The site on the cyclophilin-like domain-containing protein of Candidatus Nitrosotalea sp. TS posed a problem of mixed chemistry. Flexible, charged side chains, mostly lysine and arginine, shared the surface with a histidine, a leucine and a proline, so a binder had to bury nonpolar area while accommodating groups that are costly to remove from water.

Target sequence: MSKIDLTLSLKGKAQMKIELKRHLAPKTVGAILRALPLEGNSHMMSNSIAFMDTSLAAGGEKLRTQFKKGEIGFMASNGSICFFLEDVPSTKLMTLVGKITSNLEALKEIKPGDIFSISQEGT

Starting 67-residue minibinder: MSEEELREDLAEYLRLLAELERMFARAAAIGDPDSEEYKEALEYMPYYIENRETAEELLEALRRAAQ

Predicted starting complex, target first:
């Protein structure tokens, strides 16, 4: 199906469930799936957006600047996967790839040095 | 965009379109508008149309790159 359930972990702290949706951005979602499992440094911006660094090289696809709480974006300019903690009416151009389906609030606990990972469910 | 990159992009879109076409075929085989399969097909039809248009644009770009 075009919906893919994955585990997002803040290593040693929390796990969240996320859902990617191939129909939103088939090229970008495909690139993420082929690269699993992913790990990357975490960053937080203004308590609104959590960023995961990746080395993914996917180009822009169906770019937008408006995101809602719980949505997941991919920033082609630097390869970051972005998790939205709040509605953001204007941000850098990103591709919408999915949403966080459980435990979103755990992202508020990110501290410098924390590592994100994304993996298939059951791993 | 290189010809190879266009082919890879098109492949992703065709993979999605094939999955959605199977979803529609299942809904049609059931033939019950109250089924979960029928409701799912209605939800995804606009996405199918949009992504098919993108795939057609990629195919045309490949034809031009070959000339």
């Amino acid at each position: 199906m075009s919906k893919i359930d994955l585990t997002l972990s803040l290593k040693g702290k929390a796990q969240m469930k996320i859902e990617l949706k191939r129909h939103l951005a088939p090229k970008t979602v495909g690139a993420i799936l082929r690269a699993l499992p992913l790990e990357g440094n975490s960053h937080m911006m203004s308590n609104s957006i959590a960023f995961m660094d990746t080395s993914l090289a996917a180009g822009g696809e169906k770019l937008r600047t408006q995101f809602k709480k719980g949505e997941i974006g991919f920033m082609a300019s630097n390869g970051s996967i972005c998790f939205f903690l709040e509605d953001v009416p204007s941000t850098k151009l990103m591709t919408l790839v999915g949403k966080i389906t459980s435990n979103l609030e755990a992202l508020k606990e990110i501290k410098p040095g924390d590592i994100f990972s994304i993996s298939q469910e059951g791993t | 965009m290189s010809e190879e990159e266009l082919r890879e992009d098109l492949a992703e879109y065709l993979r999605l379109l094939a999955e959605l076409e199977r979803m529609f075929a299942r809904a049609a085989a059931i033939g019950d508008p109250d089924s979960e399969e029928y409701k799912e097909a209605l939800e995804y039809m606009p996405y199918y149309i949009e992504n098919r248009e993108t795939a057609e644009e990629l195919l045309e770009a490949l034809r031009r790159a070959a000339q």

All structures and effects on binding were computed predictions, not measurements. In the starting model, the binder presented two helices to the target surface around His23 and Pro26. Each round mutated the best design so far, termed the parent sequence, and was judged against it.

## Round 1

The variant carrying Leu16Ile, Glu19Arg, Glu43Lys and Tyr47Trp was predicted to bind the target far worse. In the parent sequence, Leu16 lay against target Arg22, His23 and Pro26, Glu19 paired with Arg22, Glu43 grazed Lys3, and Tyr47 rested on His23. The variant could not be placed reliably. Reversing two charges near basic target residues plausibly contributed, but no mutation was isolated.

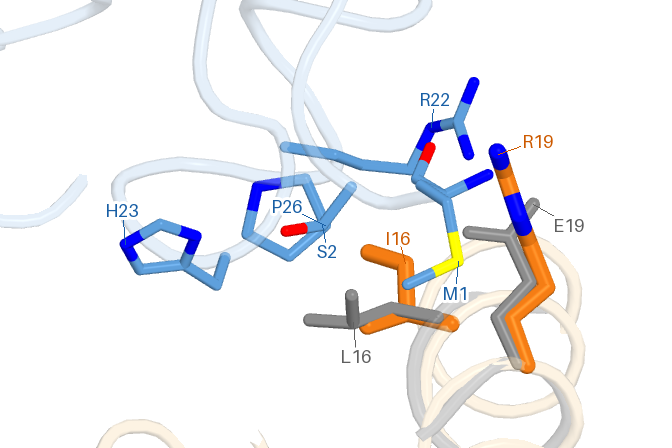
Leu16Ile and Glu19Arg overlaid on the parent pose, with old side chains gray, new ones orange, and target residues, including Arg22, His23 and Pro26, blue. Dashes in these pictures mark polar contacts in a single prediction; the text goes by what most predictions agree on, which may be fewer bonds.

## Round 2

The binder was altered by Tyr44Ser, and its predicted grip was thereby loosened. Tyr44, on the second helix, had leaned on target Lys3 and His23. No dependable pose emerged with serine, which was probably too short to cover the same surface.

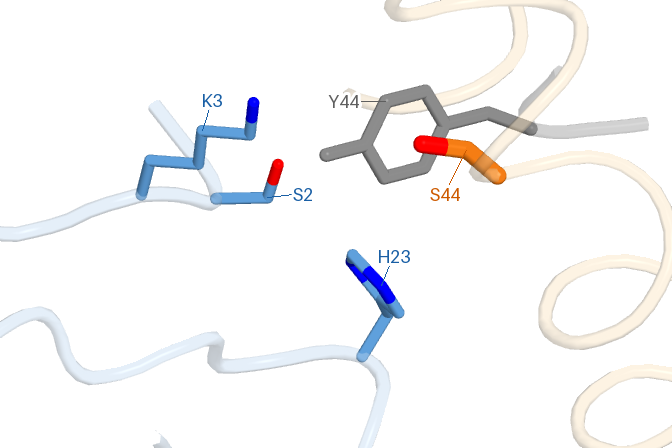
Tyr44Ser with target Ser2, Lys3 and His23.

## Round 3

The Glu12Met, Glu19Thr, Tyr44Asn and Tyr47His variant was expected to bind far less tightly than the parent sequence. It lacked the acids that had paired with target Arg34 and Arg22 and the tyrosines that had met His23, and its placement was uncertain. Any of these losses could have mattered.

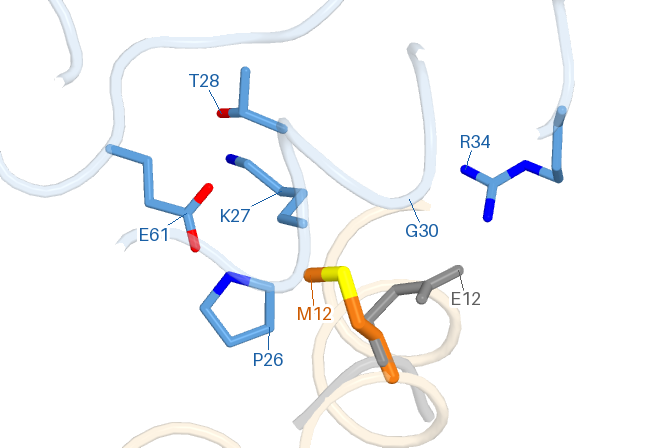
Glu12Met overlaid on the parent pose near target Pro26, Lys27 and Arg34.

## Round 4

Leu16Gln was annotated as affinity-reducing in the prediction. Leu16, on the first helix, had nestled among target Arg22, His23 and Pro26. The variant had no well-defined pose, but a polar amide presumably suited this partly buried position less well than a hydrocarbon.

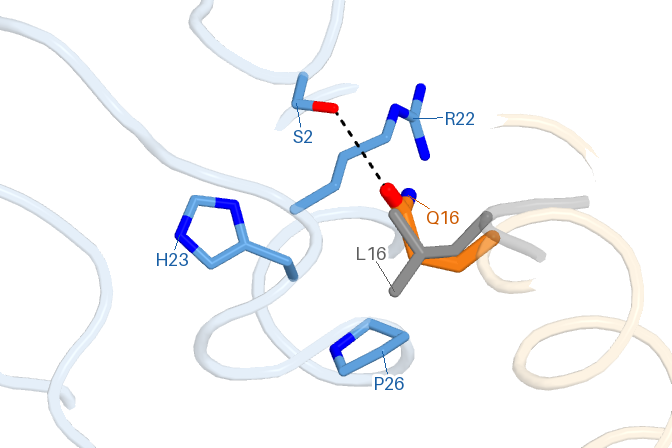
Leu16Gln with target Arg22, His23 and Pro26.

## Round 5

For Tyr47Asn, the prediction was much poorer binding. The ring of Tyr47, on the second helix, had lain against target His23, and no reliable complex was obtained without it. A small amide probably could not replace the broad face that an aromatic ring offers a histidine.

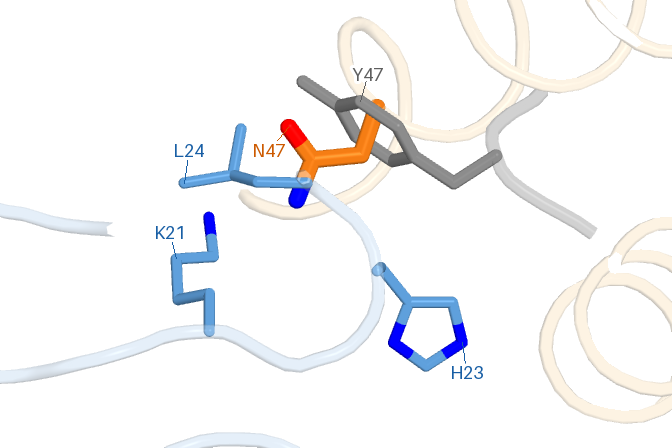
Tyr47Asn with target Lys21, His23 and Leu24.

## Round 6

Introducing Glu12Tyr greatly loosened the binder's modelled grip. Glu12 had contacted target Pro26 and Lys27 while forming a salt bridge with Arg34. The variant's binding mode was unresolved, and either the lost charge or the added bulk could have been responsible.

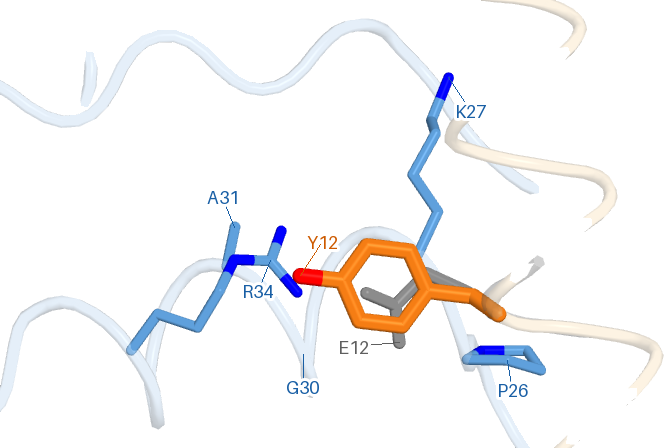
Glu12Tyr overlaid on the parent pose near target Pro26, Lys27 and Arg34.

## Round 7

The Tyr13Asp variant was expected to bind much more weakly than the parent sequence. Tyr13 had covered target Pro26 and hydrogen-bonded to Glu61. No trustworthy pose was found, but aspartate would likely give up the packing against proline and bring a negative charge toward the target's glutamate.

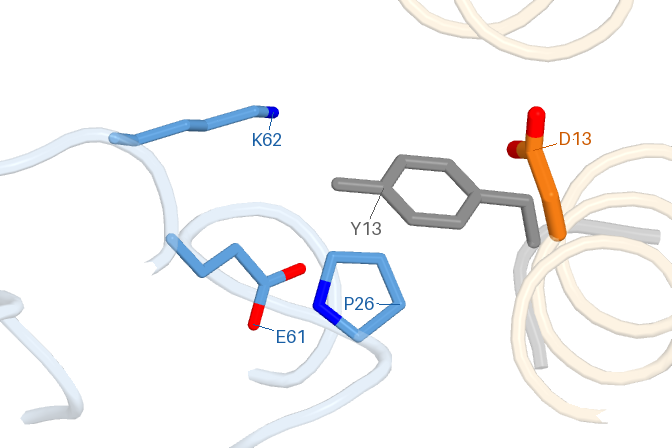
Tyr13Asp overlaid on the parent pose near target Pro26, Glu61 and Lys62.

## Round 8

Glu57Gly was classed as affinity-enhancing in the model and was carried forward. Neither glutamate nor glycine at this second-helix position touched the target consistently, so the contacts did not explain the gain.

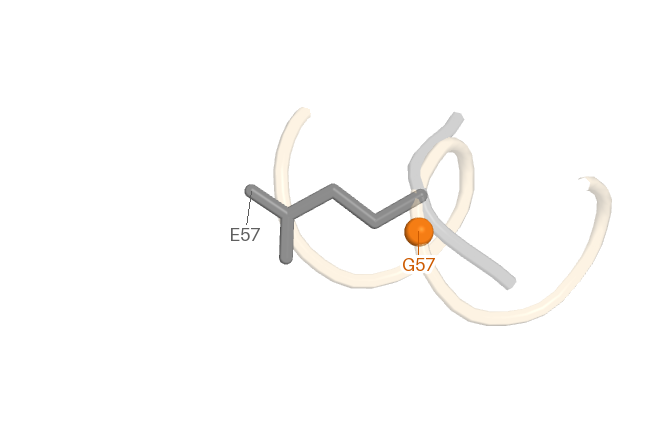
Glu57Gly, with no target residue close enough to be drawn.

## Round 9

With Glu8Ile, Tyr13Asn, Arg15Lys and Tyr47Phe, predicted binding was far worse. In the parent sequence, Glu8 had no stable partner, Arg15 lay near target Arg22, Tyr13 engaged Pro26 and Glu61, and Tyr47 covered His23 and Leu24. The variant could not be positioned with confidence. Loss of binder Tyr13 was a reasonable suspect given round 7, although the effects could not be separated.

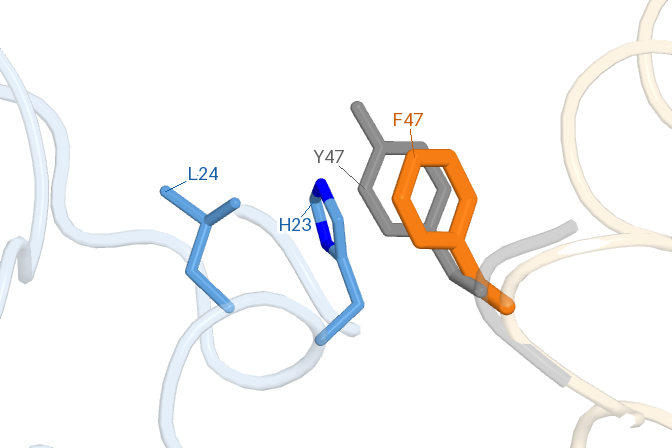
Tyr47Phe overlaid on the parent pose near target His23 and Leu24.

## Round 10

The binder was altered by Tyr44Lys, which weakened its computed hold. Lysine kept the tyrosine's contact with target His23 but placed a positive charge near Lys3. Repulsion may have added to the cost, though the earlier serine result suggested that the ring itself was useful.

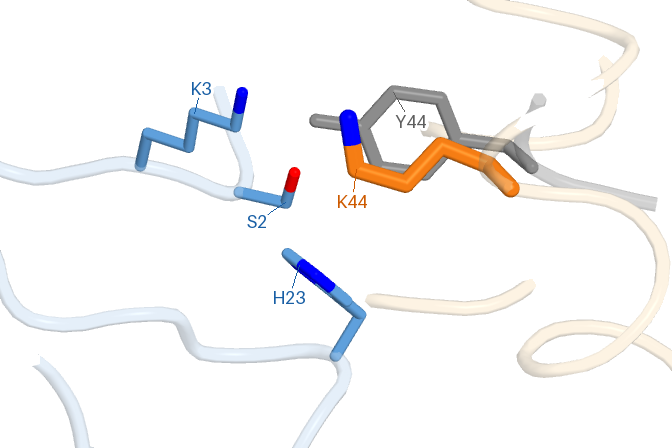
Tyr44Lys with target Ser2, Lys3 and His23.

## Round 11

The Glu12Asp variant was expected to bind more tightly than the parent sequence, and replaced it. Aspartate preserved the salt bridge to target Arg34 and the contact with Pro26, and added packing against Lys27. Elsewhere, binder Glu19 reached target Met1, while binder Arg15 came near the like-charged Arg34. The shorter acid may have fitted more closely against the target helix while retaining the charge that tyrosine had lacked.

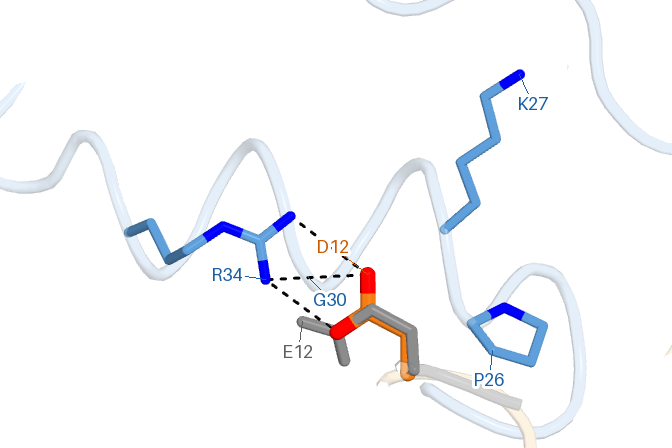
Glu12Asp with target Pro26, Lys27 and Arg34.

## Round 12

The combination of Glu8Gln, Arg15Pro, Tyr47Val and Asn51Tyr was predicted to be strongly affinity-reducing. Gln8 still touched target Arg34 but lost the salt bridge that Glu8 had by then acquired. Pro15 removed a positive charge from beside target Arg22 and Arg34, at the likely price of distorting the first helix. Val47 only skimmed target His23 and no longer reached Leu24.

Tyr51 kept the asparagine's hydrogen bonds to the target's His23 backbone and Lys62, and added packing against both residues. However, binder Asp12 lost its contact with target Pro26, Tyr13 its hydrogen bond to Glu61, and Glu19 its salt bridge to Arg22. A local gain thus accompanied wider losses that could not be assigned to one mutation.

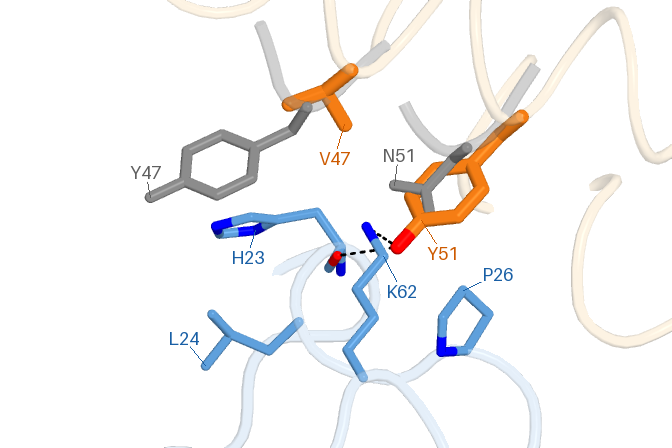
Asn51Tyr and Tyr47Val with target His23, Leu24, Pro26 and Lys62.

## Round 13

The variant carrying Glu5Gln, Glu8Gly, Asp9Ala and Arg15Leu was predicted to bind better, and all four mutations were carried forward. Position 5 had no persistent contact before or after. Gly8 gave up the salt bridge to target Arg34, Ala9 stayed against Lys27 without the former ion pair, and binder Glu19 lost touch with target Met1. Leu15 merely brushed target Arg22, whereas arginine had held a like charge near Arg22 and Arg34. Relief of that repulsion may have outweighed the lost salt bridges, but no variant tested this alone.

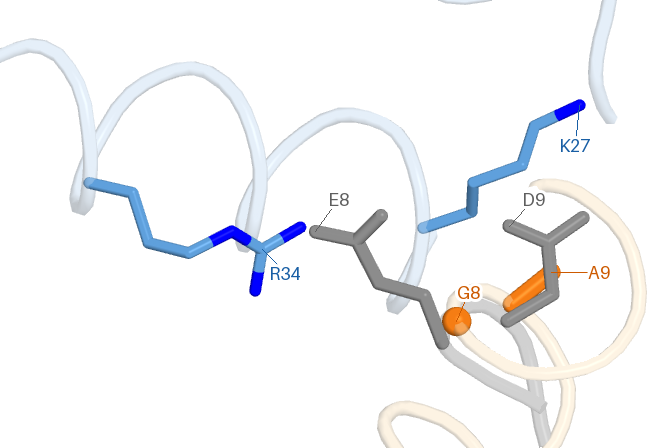
Asp9Ala and Glu8Gly with target Lys27 and Arg34.

## Round 14

The binder received Asp12Ala, Tyr13Phe, Leu20Met and Glu40Pro, and its predicted grip was greatly loosened. The first two removed the carboxylate that had paired with target Arg34 and the hydroxyl suited to bonding with Glu61. Leu20 had made no lasting contact and Glu40 had scarcely reached target Met1, though proline could have disturbed the second helix. With no reliable pose, the cause remained open.

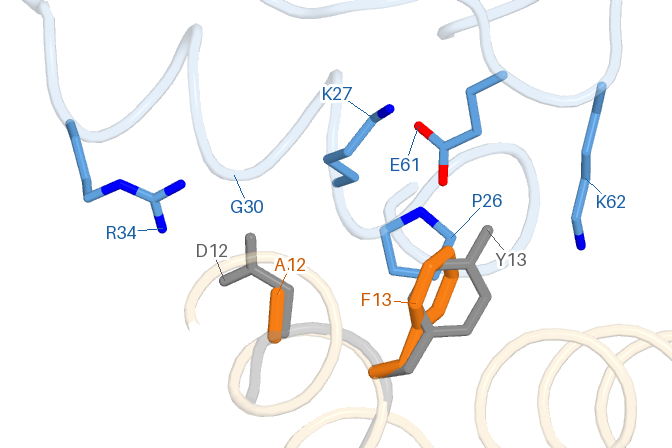
Asp12Ala and Tyr13Phe overlaid on the parent pose near target Pro26, Arg34 and Glu61.

## Round 15

The Leu16Ser variant was expected to bind less tightly than the parent sequence. Serine still met target Arg22 and Pro26 but lost His23. New packing of binder Leu15 against target Arg22 and a hydrogen bond from binder Tyr44 to target Lys21 did not compensate. As with glutamine, the result suggested a preference for nonpolar bulk.

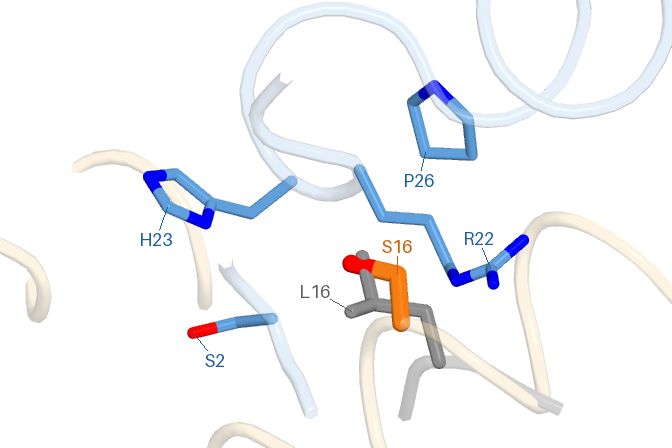
Leu16Ser with target Arg22, His23 and Pro26.

## Round 16

Glu19Ala was annotated as strongly affinity-reducing in the model. It removed the acid that had paired with target Arg22 and left the binder without a convincing placement. This single mutation implied that the salt bridge was important, which rounds 1 and 3 could not establish.

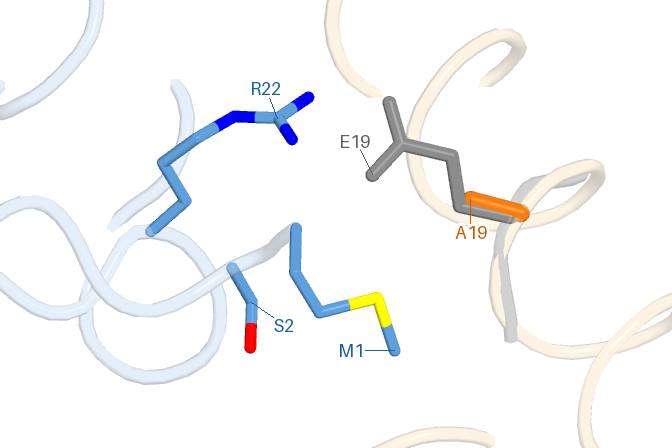
Glu19Ala overlaid on the parent pose near target Met1, Ser2 and Arg22.

## Round 17

For Asn51Phe, the computed result was far weaker binding. Asn51 had hydrogen-bonded to the target's His23 backbone and to Lys62, which a phenyl ring cannot do. Loss of these bonds was a likely cause, although the variant's pose was too uncertain to confirm it.

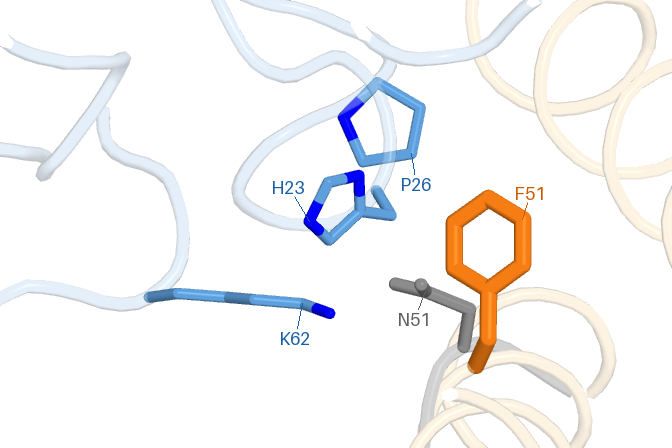
Asn51Phe overlaid on the parent pose near target His23, Pro26 and Lys62.

## Round 18

Introducing Ala9Arg sharply weakened the binder's predicted hold. Ala9 had sat against target Lys27, and the variant yielded no credible complex. Because both aspartate and alanine had been accommodated here, a long cation beside the lysine probably caused repulsion, crowding or both.

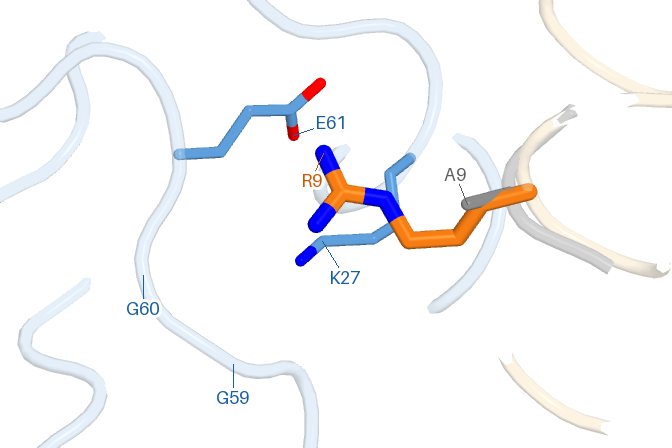
Ala9Arg overlaid on the parent pose near target Lys27 and Glu61.

## Round 19

The Met1Asn, Asp12Asn, Tyr13Trp and Glu40Asp variant was expected to bind far less tightly than the parent sequence. Binder Met1 and Glu40 had made only glancing contact with target Lys27 and Met1, respectively. Neutralizing the partner of target Arg34 and enlarging the ring that met Pro26, Glu61 and Lys62 seemed likelier causes, but neither was isolated and the pose was undetermined.

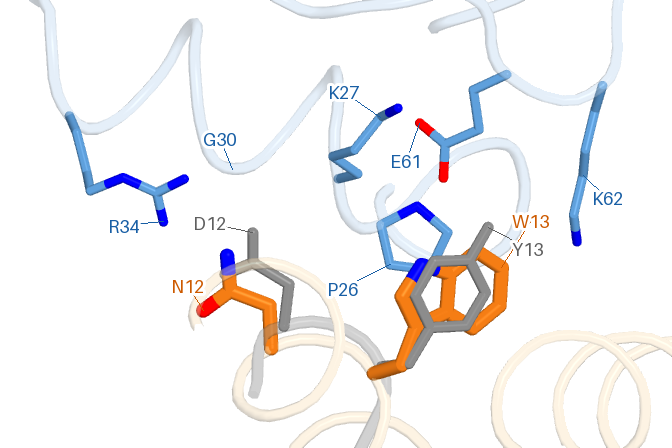
Asp12Asn and Tyr13Trp overlaid on the parent pose near target Pro26, Arg34 and Glu61.

## The resulting design and the target's preferences

The best design arose in round 13 and was predicted to bind far better than the start, with a confidently modelled interface. It carried Glu5Gln, Glu8Gly, Asp9Ala, Glu12Asp, Arg15Leu and Glu57Gly.

Final sequence: MSEEQLRGALADYLLLLAELERMFARAAAIGDPDSEEYKEALEYMPYYIENRETAEGLLEALRRAAQ

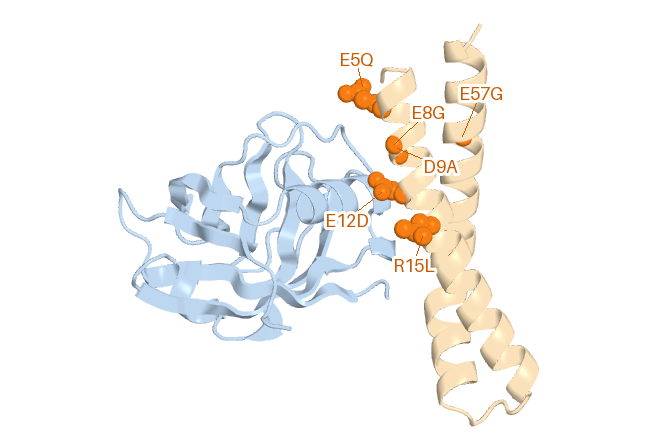
The final complex, with the target pale blue, the binder pale orange, and side chains that differ from the start as orange spheres.

The predictions favored nonpolar and aromatic cover over target His23, Leu24 and Pro26, supplied by leucine at binder position 16 and tyrosines at 13, 44 and 47, with Tyr13 also bonding to target Glu61. They favored acids facing the target's arginines: aspartate over glutamate at position 12 for Arg34, and glutamate at 19 for Arg22. Position 51 was best served by asparagine, bonding to the target's His23 backbone and Lys62. Binder Glu50 also paired with that lysine but was never varied.

The predictions disfavored replacing the tyrosines with nonaromatic residues, making position 16 polar, neutralizing position 12 or 19, and placing phenylalanine at 51. They also argued against cations facing this basic surface, at positions 9 and 44 and possibly 15. Not every salt bridge appeared necessary, since those from binder positions 8 and 9 were absent in the design with the best predicted binding.